# Side-chain replacements in a minibinder against adenylyl-sulfate kinase

The starting design is a 68-residue, four-helix minibinder that sits across a largely hydrophobic patch of helices and strand on adenylyl-sulfate kinase.

Target sequence: MSAAEPADTAETADTVGNTGPGTGRAPATNQENHVTTGATVWLTGLPSAGKTTIAHELAGRLREDGHLVEVLDGDEIREFLTAGLGFSRADRHTNVQRIGFVADLLARNGVKVLVPVIAPYADSREAVRGRHAASGAAYVEVHVATPVEVCSERDVKGLYAKQAAGEISGLTGVDDPYEAPETPDLRIESQDQTVQESAALVHKLLTERGLA

Starting binder: MTYREAQRADADGLGAAVEQGSFVPLARRAREFKESDPRSDQGRRYQRFARGFPLLAAVFDRVYDAAQ

Backbone model:
Amino acid sequence: MSAAEPADTAETADTVGNTGPGTGRAPATNQENHVTTGATVWLTGLPSAGKTTIAHELAGRLREDGHLVEVLDGDEIREFLTAGLGFSRADRHTNVQRIGFVADLLARNGVKVLVPVIAPYADSREAVRGRHAASGAAYVEVHVATPVEVCSERDVKGLYAKQAAGEISGLTGVDDPYEAPETPDLRIESQDQTVQESAALVHKLLTERGLA
Amino acid sequence: MTYREAQRADADGLGAAVEQGSFVPLARRAREFKESDPRSDQGRRYQRFARGFPLLAAVFDRVYDAAQ
């Protein structure tokens, strides 16, 4: 028997005819399919909370396991998908819906989609979750719960300093609201652990759900 | 035409796709940029997009091809 096809003479006979339609096959039946099963992992949190860094570390781990992975991050995705949007509540909502729409498309095509996007409003996040539920794509919400004081000290892009100087306004978590998720699938206190440890927690959750 | 006006024109197809729940308008826009002169603004934007998001670019191609 060739290694490229059914690995044994029983090939997939156990899979074919051994389980009835609609049975509870969840424990073992999708383990080989976890690599090809798409999912969206949305990392929400304040600016400078560590979302992007955790997403890229997680992406590396998932790729080592053989998953198809895309990180929806950076100015190029914004220029292509959400160009011209500002920072009003309506524009932030539209940004999240467009990214969520694209994430759902990727997930339905077998991609592990990592979305390190603030998404400050609960109703915006719930709409994305609803879209995934309706399409049947798996959706995982990770709250990177780094407190604003830590984020402000980190100030990765200098936005907190600019806000304090009056050069910008409407900074999420300072003078614009951030509505923290009440029931995220995972809450990460990134200030208390390494990026590697944070990514490992998300990876573990995905494994427990048959997605990694 | 201002930068903001050009960007709103590019985004109109995505807004409609989200409202309609259809990926075809988005895939069509991506194909239009892909087929633009590579030295044009649209062509350069597509090349940066496809380098950064190769799986999404491939999925857009699948959606477009299936809609033919």

Every structure here, and every gain or loss in binding, is a computational estimate rather than a measurement.

From binder helices 1 and 2, Leu14 rests on target Leu81 and Arg98, while Ala17, Val18, Phe23 and Leu26 gather around target Phe101. Binder Phe33 and Phe49 meet target Phe80, and the binder's loop residue Phe53 covers target Leu72 and Ile77. In helix 4, Leu55 and Leu56 make backbone hydrogen bonds to target Glu70, and Val59 and Phe60 lie against target Leu105.

All replacements are in the binder. Each variant is compared with the working design, meaning the best sequence up to that point.

## 1. Phe49Arg + Val59Pro

Phe49 in helix 3 touches target Phe80, and Val59 in helix 4 touches target Leu105 and Asn109. Introduced into the starting design, the pair produces a large predicted loss in binding.

No reliable pose emerges. Arginine puts charge at a hydrophobic contact and proline can break a helix, so either could be responsible.

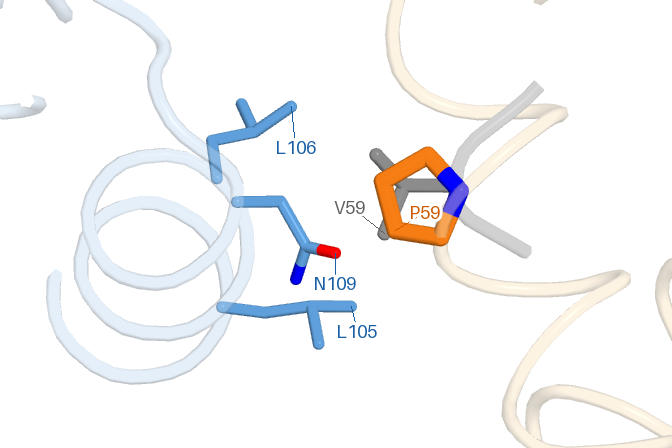
Val59Pro near target Leu105, Leu106 and Asn109, with the old side chain gray, the new one orange and target residues blue. In every panel, a dashed line is a polar contact in that particular model; the text counts only contacts that most of the models share.

## 2. Gly21Ile + Arg29Val

Gly21, in a loop, grazes target Phe101, while Arg29 in helix 2 has no lasting target contact. This combination is a major setback for modelled binding.

The binder cannot be placed with confidence. The cause may lie in its fold, since loop glycines often adopt angles that isoleucine cannot, and valine suits helices less than arginine does.

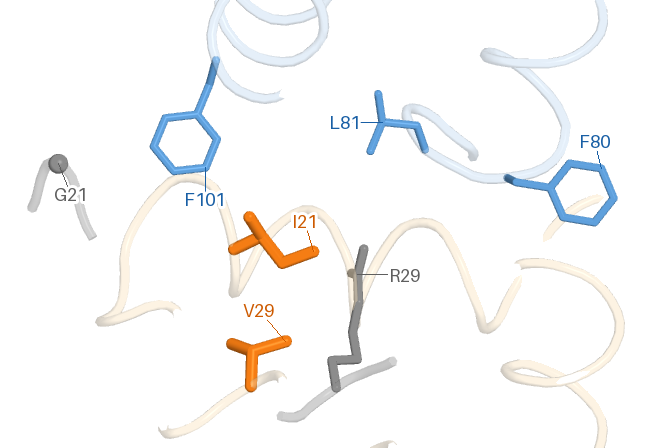
Gly21Ile and Arg29Val with target Phe80, Leu81 and Phe101.

## 3. Phe53Arg + Phe60Tyr

Phe53 spans target Glu70, Leu72, Glu76 and Ile77, and Phe60 leans on target Leu105. In this mutant, predicted binding is greatly diminished.

The pose is too uncertain to read contacts from. Despite the nearby glutamates, arginine may be a poor substitute for a ring covering hydrophobic residues, though the tyrosine hydroxyl could also cost something.

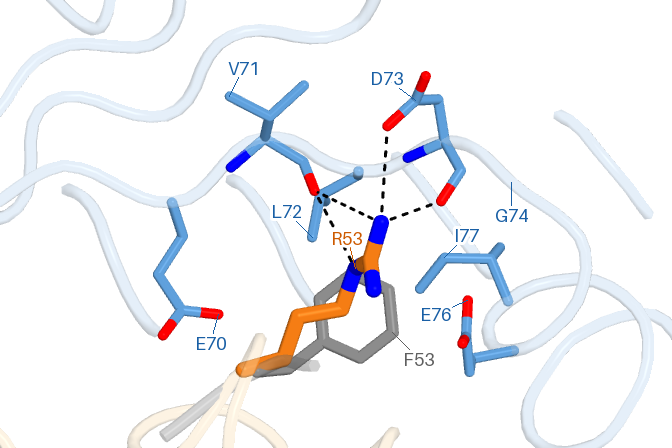
Phe53Arg among target Glu70, Leu72, Glu76 and Ile77.

## 4. Asp10Met

Asp10 sits in helix 1 without a consistent target contact. Against the working design, Asp10Met is predicted to make a far better binder, and it is carried forward.

Met10 only brushes target Phe80 and Leu81, but the pose shifts. Binder Ala11 gains target Thr82 and Ala83, binder Phe23 gains target Val102, and binder Ala17 eases off target Phe101. Removing a charge beside the hydrophobic patch may matter as much as the methionine's own contacts.

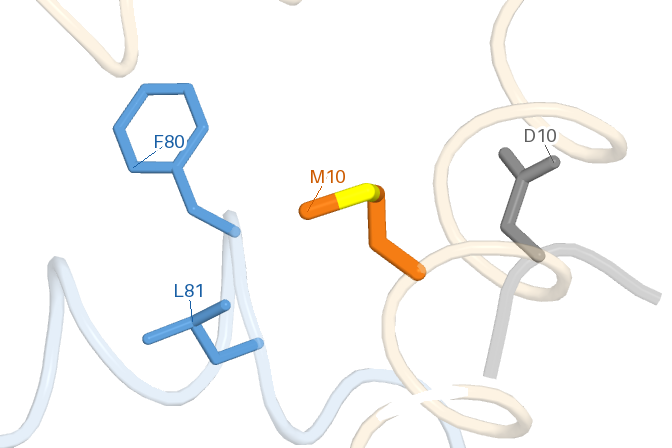
Asp10Met beside target Phe80 and Leu81, with the old binder laid onto the new pose.

## 5. Phe49Met

Phe49 now contacts both Phe80 and Leu81 of the target. When introduced into this binder, Phe49Met severely impairs computed binding.

Methionine keeps only Phe80. In the shifted pose, binder Arg48 loses its salt bridge to target Glu79, although binder Arg62 gains a hydrogen bond to target Asn109. A flexible chain probably fills this space less well than a flat ring.

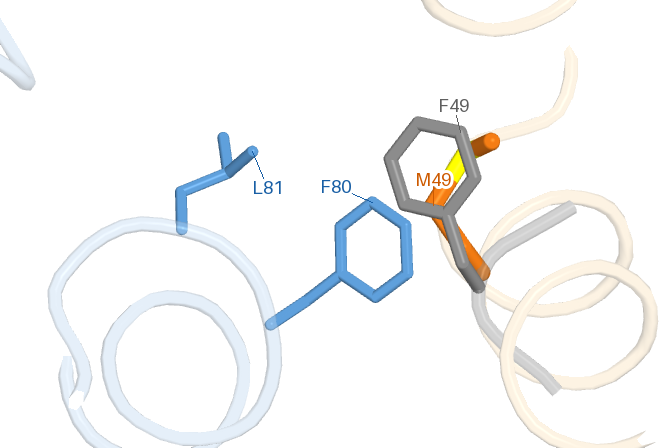
Phe49Met with target Phe80 and Leu81.

## 6. Leu14Lys + Phe60Leu

Leu14 nestles among target Leu81, Arg98 and Val102, and Phe60 meets target Leu105. With these replacements, the binder is expected to hold the target less firmly.

It adopts a different pose, where Leu60 still reaches target Leu105 but Lys14 merely skims target Thr36 and Asn109. Lysine plausibly resists burial at the old site, though the two effects are not separated.

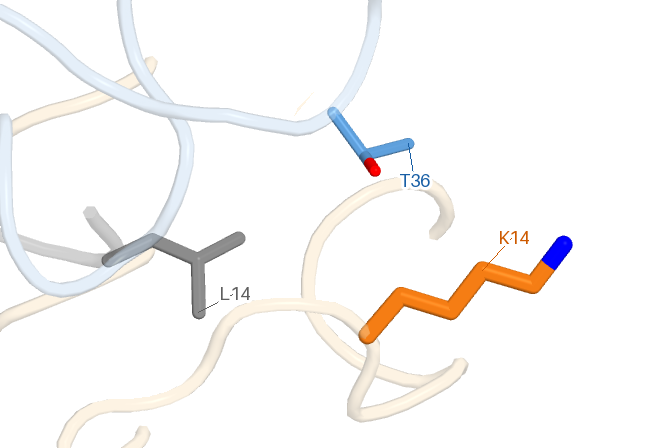
Leu14Lys near target Thr36, with the old binder laid onto the new pose.

## 7. Met10Asp + Phe23Pro

Met10 lightly touches target Phe80 and Leu81, while Phe23 in helix 2 covers target Phe101, Val102 and Leu105. Together the replacements produce a predicted loss in binding.

Asp10 has no steady partner, and Pro23 keeps target Phe101 and Leu105. As the pose shifts, binder Phe33 gains target Phe80, but binder Gln7 loses its hydrogen bond to the target Glu79 backbone and binder Ala11 leaves target Thr82 and Ala83. Given variant 4, the returning aspartate is the likelier cause.

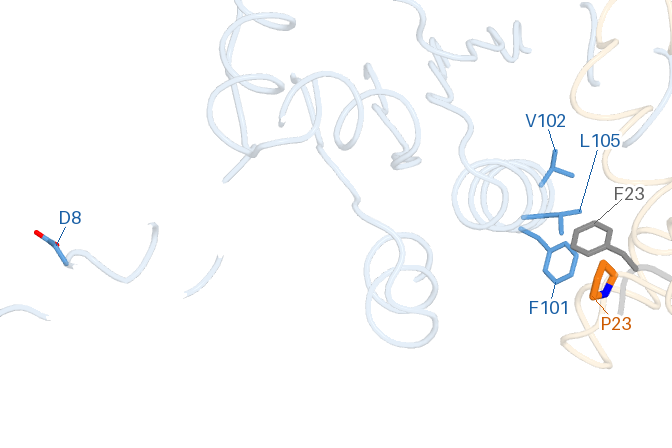
Phe23Pro with target Phe101, Val102 and Leu105.

## 8. Val59Leu

Val59 lies against target Leu105 and Asn109. Compared with the working design, Val59Leu is predicted to give a poorer binder.

Leucine adds target Leu106, and binder Met10 settles onto target Phe80. However, binder Phe60 loses target Leu105 and binder Arg48 loses target Phe80. The longer side chain may gain its contact at the expense of other packing.

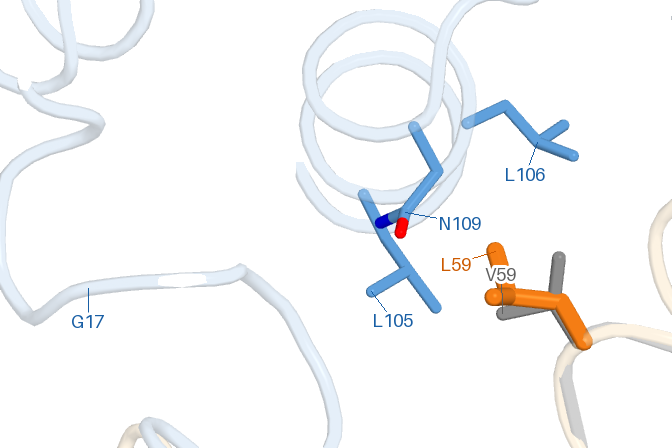
Val59Leu against target Leu105, Leu106 and Asn109.

## 9. Phe49Leu

The Phe49 ring bridges target Phe80 and Leu81. Leucine here is a setback for predicted binding.

Leu49 scarcely reaches target Phe80, and a new hydrogen bond from binder Arg62 to target Asn109 does not compensate. As with methionine, hydrophobicity seems insufficient without the ring's size and shape.

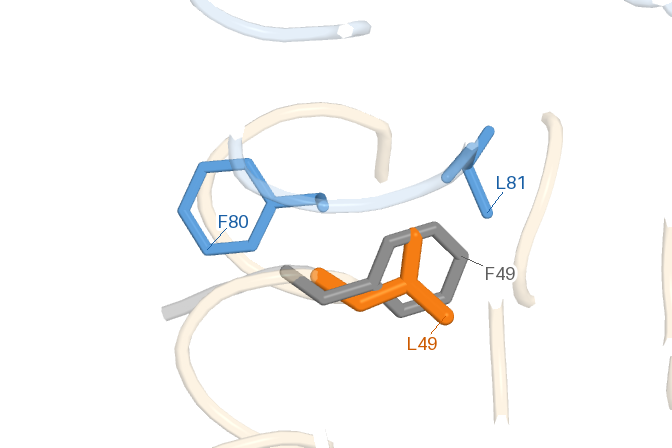
Phe49Leu with target Phe80 and Leu81.

## 10. Ala67Leu

Ala67, at the end of helix 4, makes no regular contact with the target. In the mutant, computed binding is diminished.

Leu67 makes none either. The pose shifts, bringing binder Met10 onto target Phe80 while binder Arg48 loses that residue and binder Phe49 loses target Leu81. The local contacts do not explain this result.

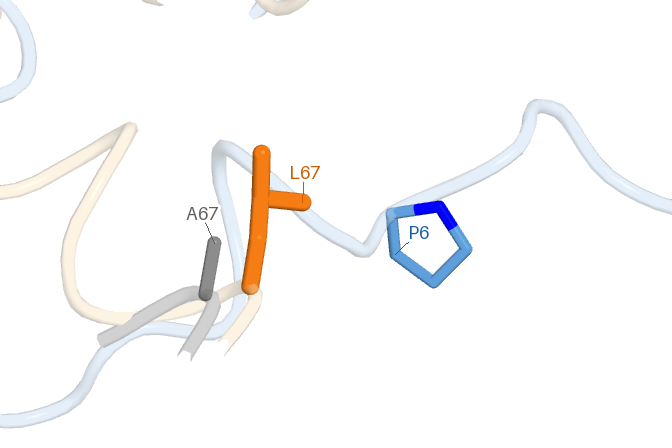
Ala67Leu with target Pro6.

## 11. Leu14Asp

Leu14 joins helix 1 to target Leu81, Arg98 and Val102. Introducing aspartate sharply impairs modelled binding.

The binder docks differently, with Asp14 just grazing target Arg108. This single replacement suggests that the site needs nonpolar bulk, even with the positive charge of target Arg98 nearby, which also fits the lysine variant.

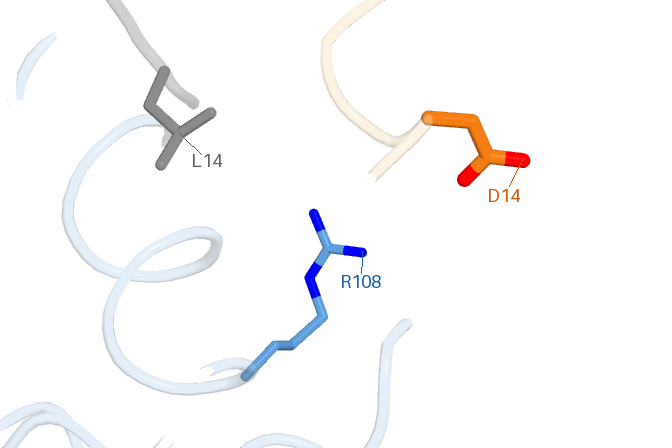
Leu14Asp near target Arg108, with the old binder laid onto the new pose.

## 12. Ala17Leu + Phe49Tyr

Ala17 in helix 1 brushes target Phe101, and Phe49 rests on target Phe80 and Leu81. With both replaced, the binder is predicted to hold the target much less firmly.

Leu17 finds no stable contact, and Tyr49 keeps only target Phe80. The shifted pose brings binder Met10 onto target Phe80 and binder Phe23 onto target Arg108, but pulls binder Ala11 from target Thr82 and binder Leu14 from target Arg98 and Val102. Either larger side chain could be unseating helix 1.

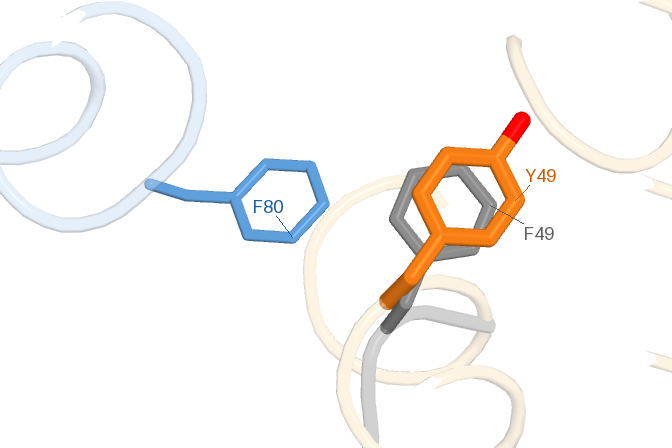
Phe49Tyr beside target Phe80, with the old binder laid onto the new pose.

## 13. Leu55Trp + Arg62Gln

In helix 4, Leu55 fits among target Leu68, Val69, Glu70 and Val111, and Arg62 touches target Val16. The pair produces a large loss in computed binding.

Trp55 retains the backbone hydrogen bond but loses packing against target Val69 and Glu70, and Gln62 only skims target Asn109. The pose shifts, with binder Gln7 now resting on target Glu79. Tryptophan may be too bulky here, although its effect is not isolated.

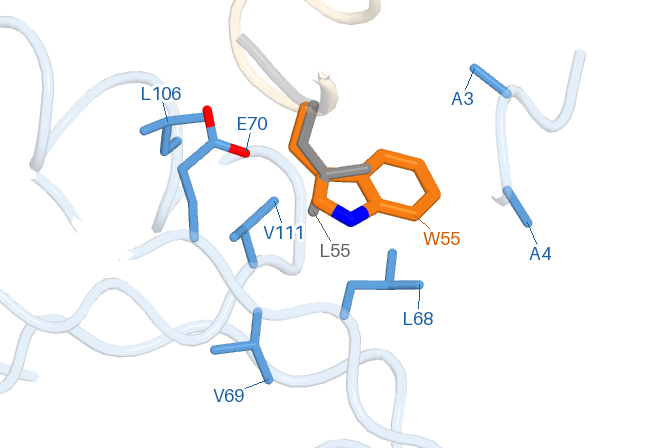
Leu55Trp among target Leu68, Val69, Glu70 and Val111.

## 14. Arg48Lys + Arg62Met

Arg48 in helix 3 forms a salt bridge with target Glu79 and lies on target Phe80, while Arg62 meets target Val16. This combination is a setback for predicted binding.

Lys48 preserves both interactions, whereas Met62 trades target Val16 for a faint contact with target Asn109. Either arginine may contribute, but these small contact changes offer no clear explanation.

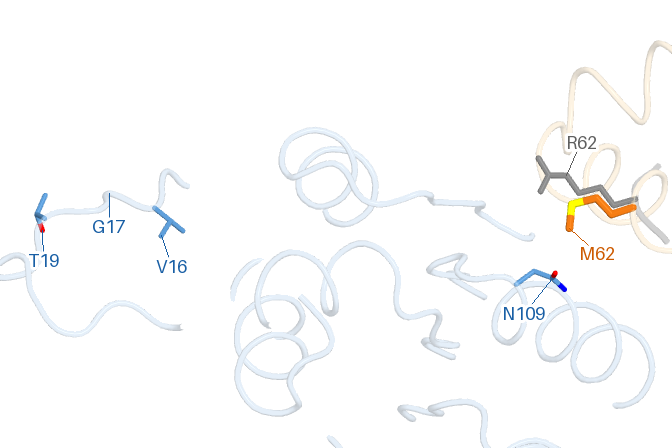
Arg62Met with target Val16, Gly17, Thr19 and Asn109.

## 15. Phe23Pro + Asp41Pro

Phe23 covers target Phe101, Val102 and Leu105, and Asp41 in helix 3 has no persistent target contact. In this mutant, predicted binding is enhanced, and both replacements are kept.

Pro23 holds target Phe101 and Leu105, while Pro41 stays off the interface. In the shifted pose, binder Met10 packs against target Phe80 and Leu81, and binder Ala17 regains target Phe101. Binder Arg48 loses target Phe80, and binder Phe49 loses target Leu81. Both prolines appear to lie near helix starts, where their rigidity may steady the fold, but neither can be credited alone.

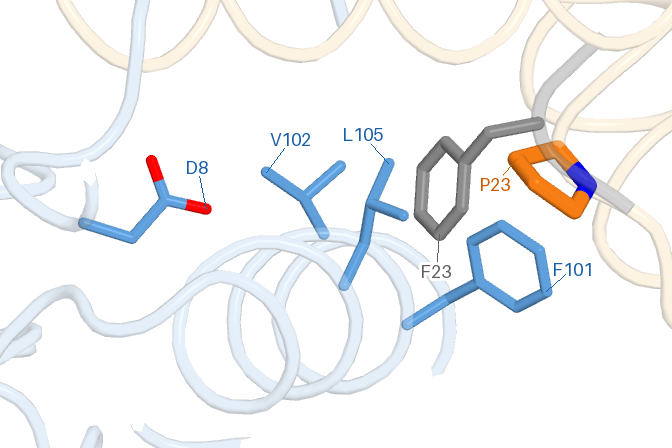
Phe23Pro beside target Phe101, Val102 and Leu105.

## What this target wants from a binder

The best design overall carries Asp10Met + Phe23Pro + Asp41Pro. It has a confidently modelled interface and is predicted to bind far better than the start.

Final binder: MTYREAQRAMADGLGAAVEQGSPVPLARRAREFKESDPRSPQGRRYQRFARGFPLLAAVFDRVYDAAQ

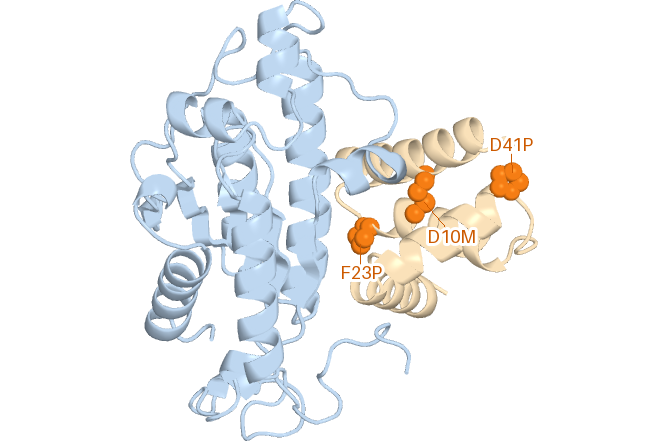
The whole final complex, with the target pale blue, the binder pale orange and side chains that differ from the start as orange spheres.

The predictions favor closely fitted nonpolar side chains over target Phe80, Leu81, Phe101, Val102 and Leu105. Single replacements support methionine at binder position 10, leucine at 14, phenylalanine at 49 and valine at 59. Binder Phe53, Leu55 and Phe60 also look worth keeping, as do the prolines at 23 and 41, though that evidence comes from paired changes.

Polar contacts border this core. Binder Leu55 and Leu56 make backbone hydrogen bonds to target Glu70, binder Gln7 and Arg48 engage target Glu79, and binder Arg62 hydrogen-bonds to target Asn109.

The predictions disfavor aspartate at binder positions 10 and 14, methionine or leucine at 49, and leucine at 59 or 67. Less directly, they warn against positive charge in the hydrophobic core, tryptophan at 55, proline within helix 4 and losing the loop glycine at 21.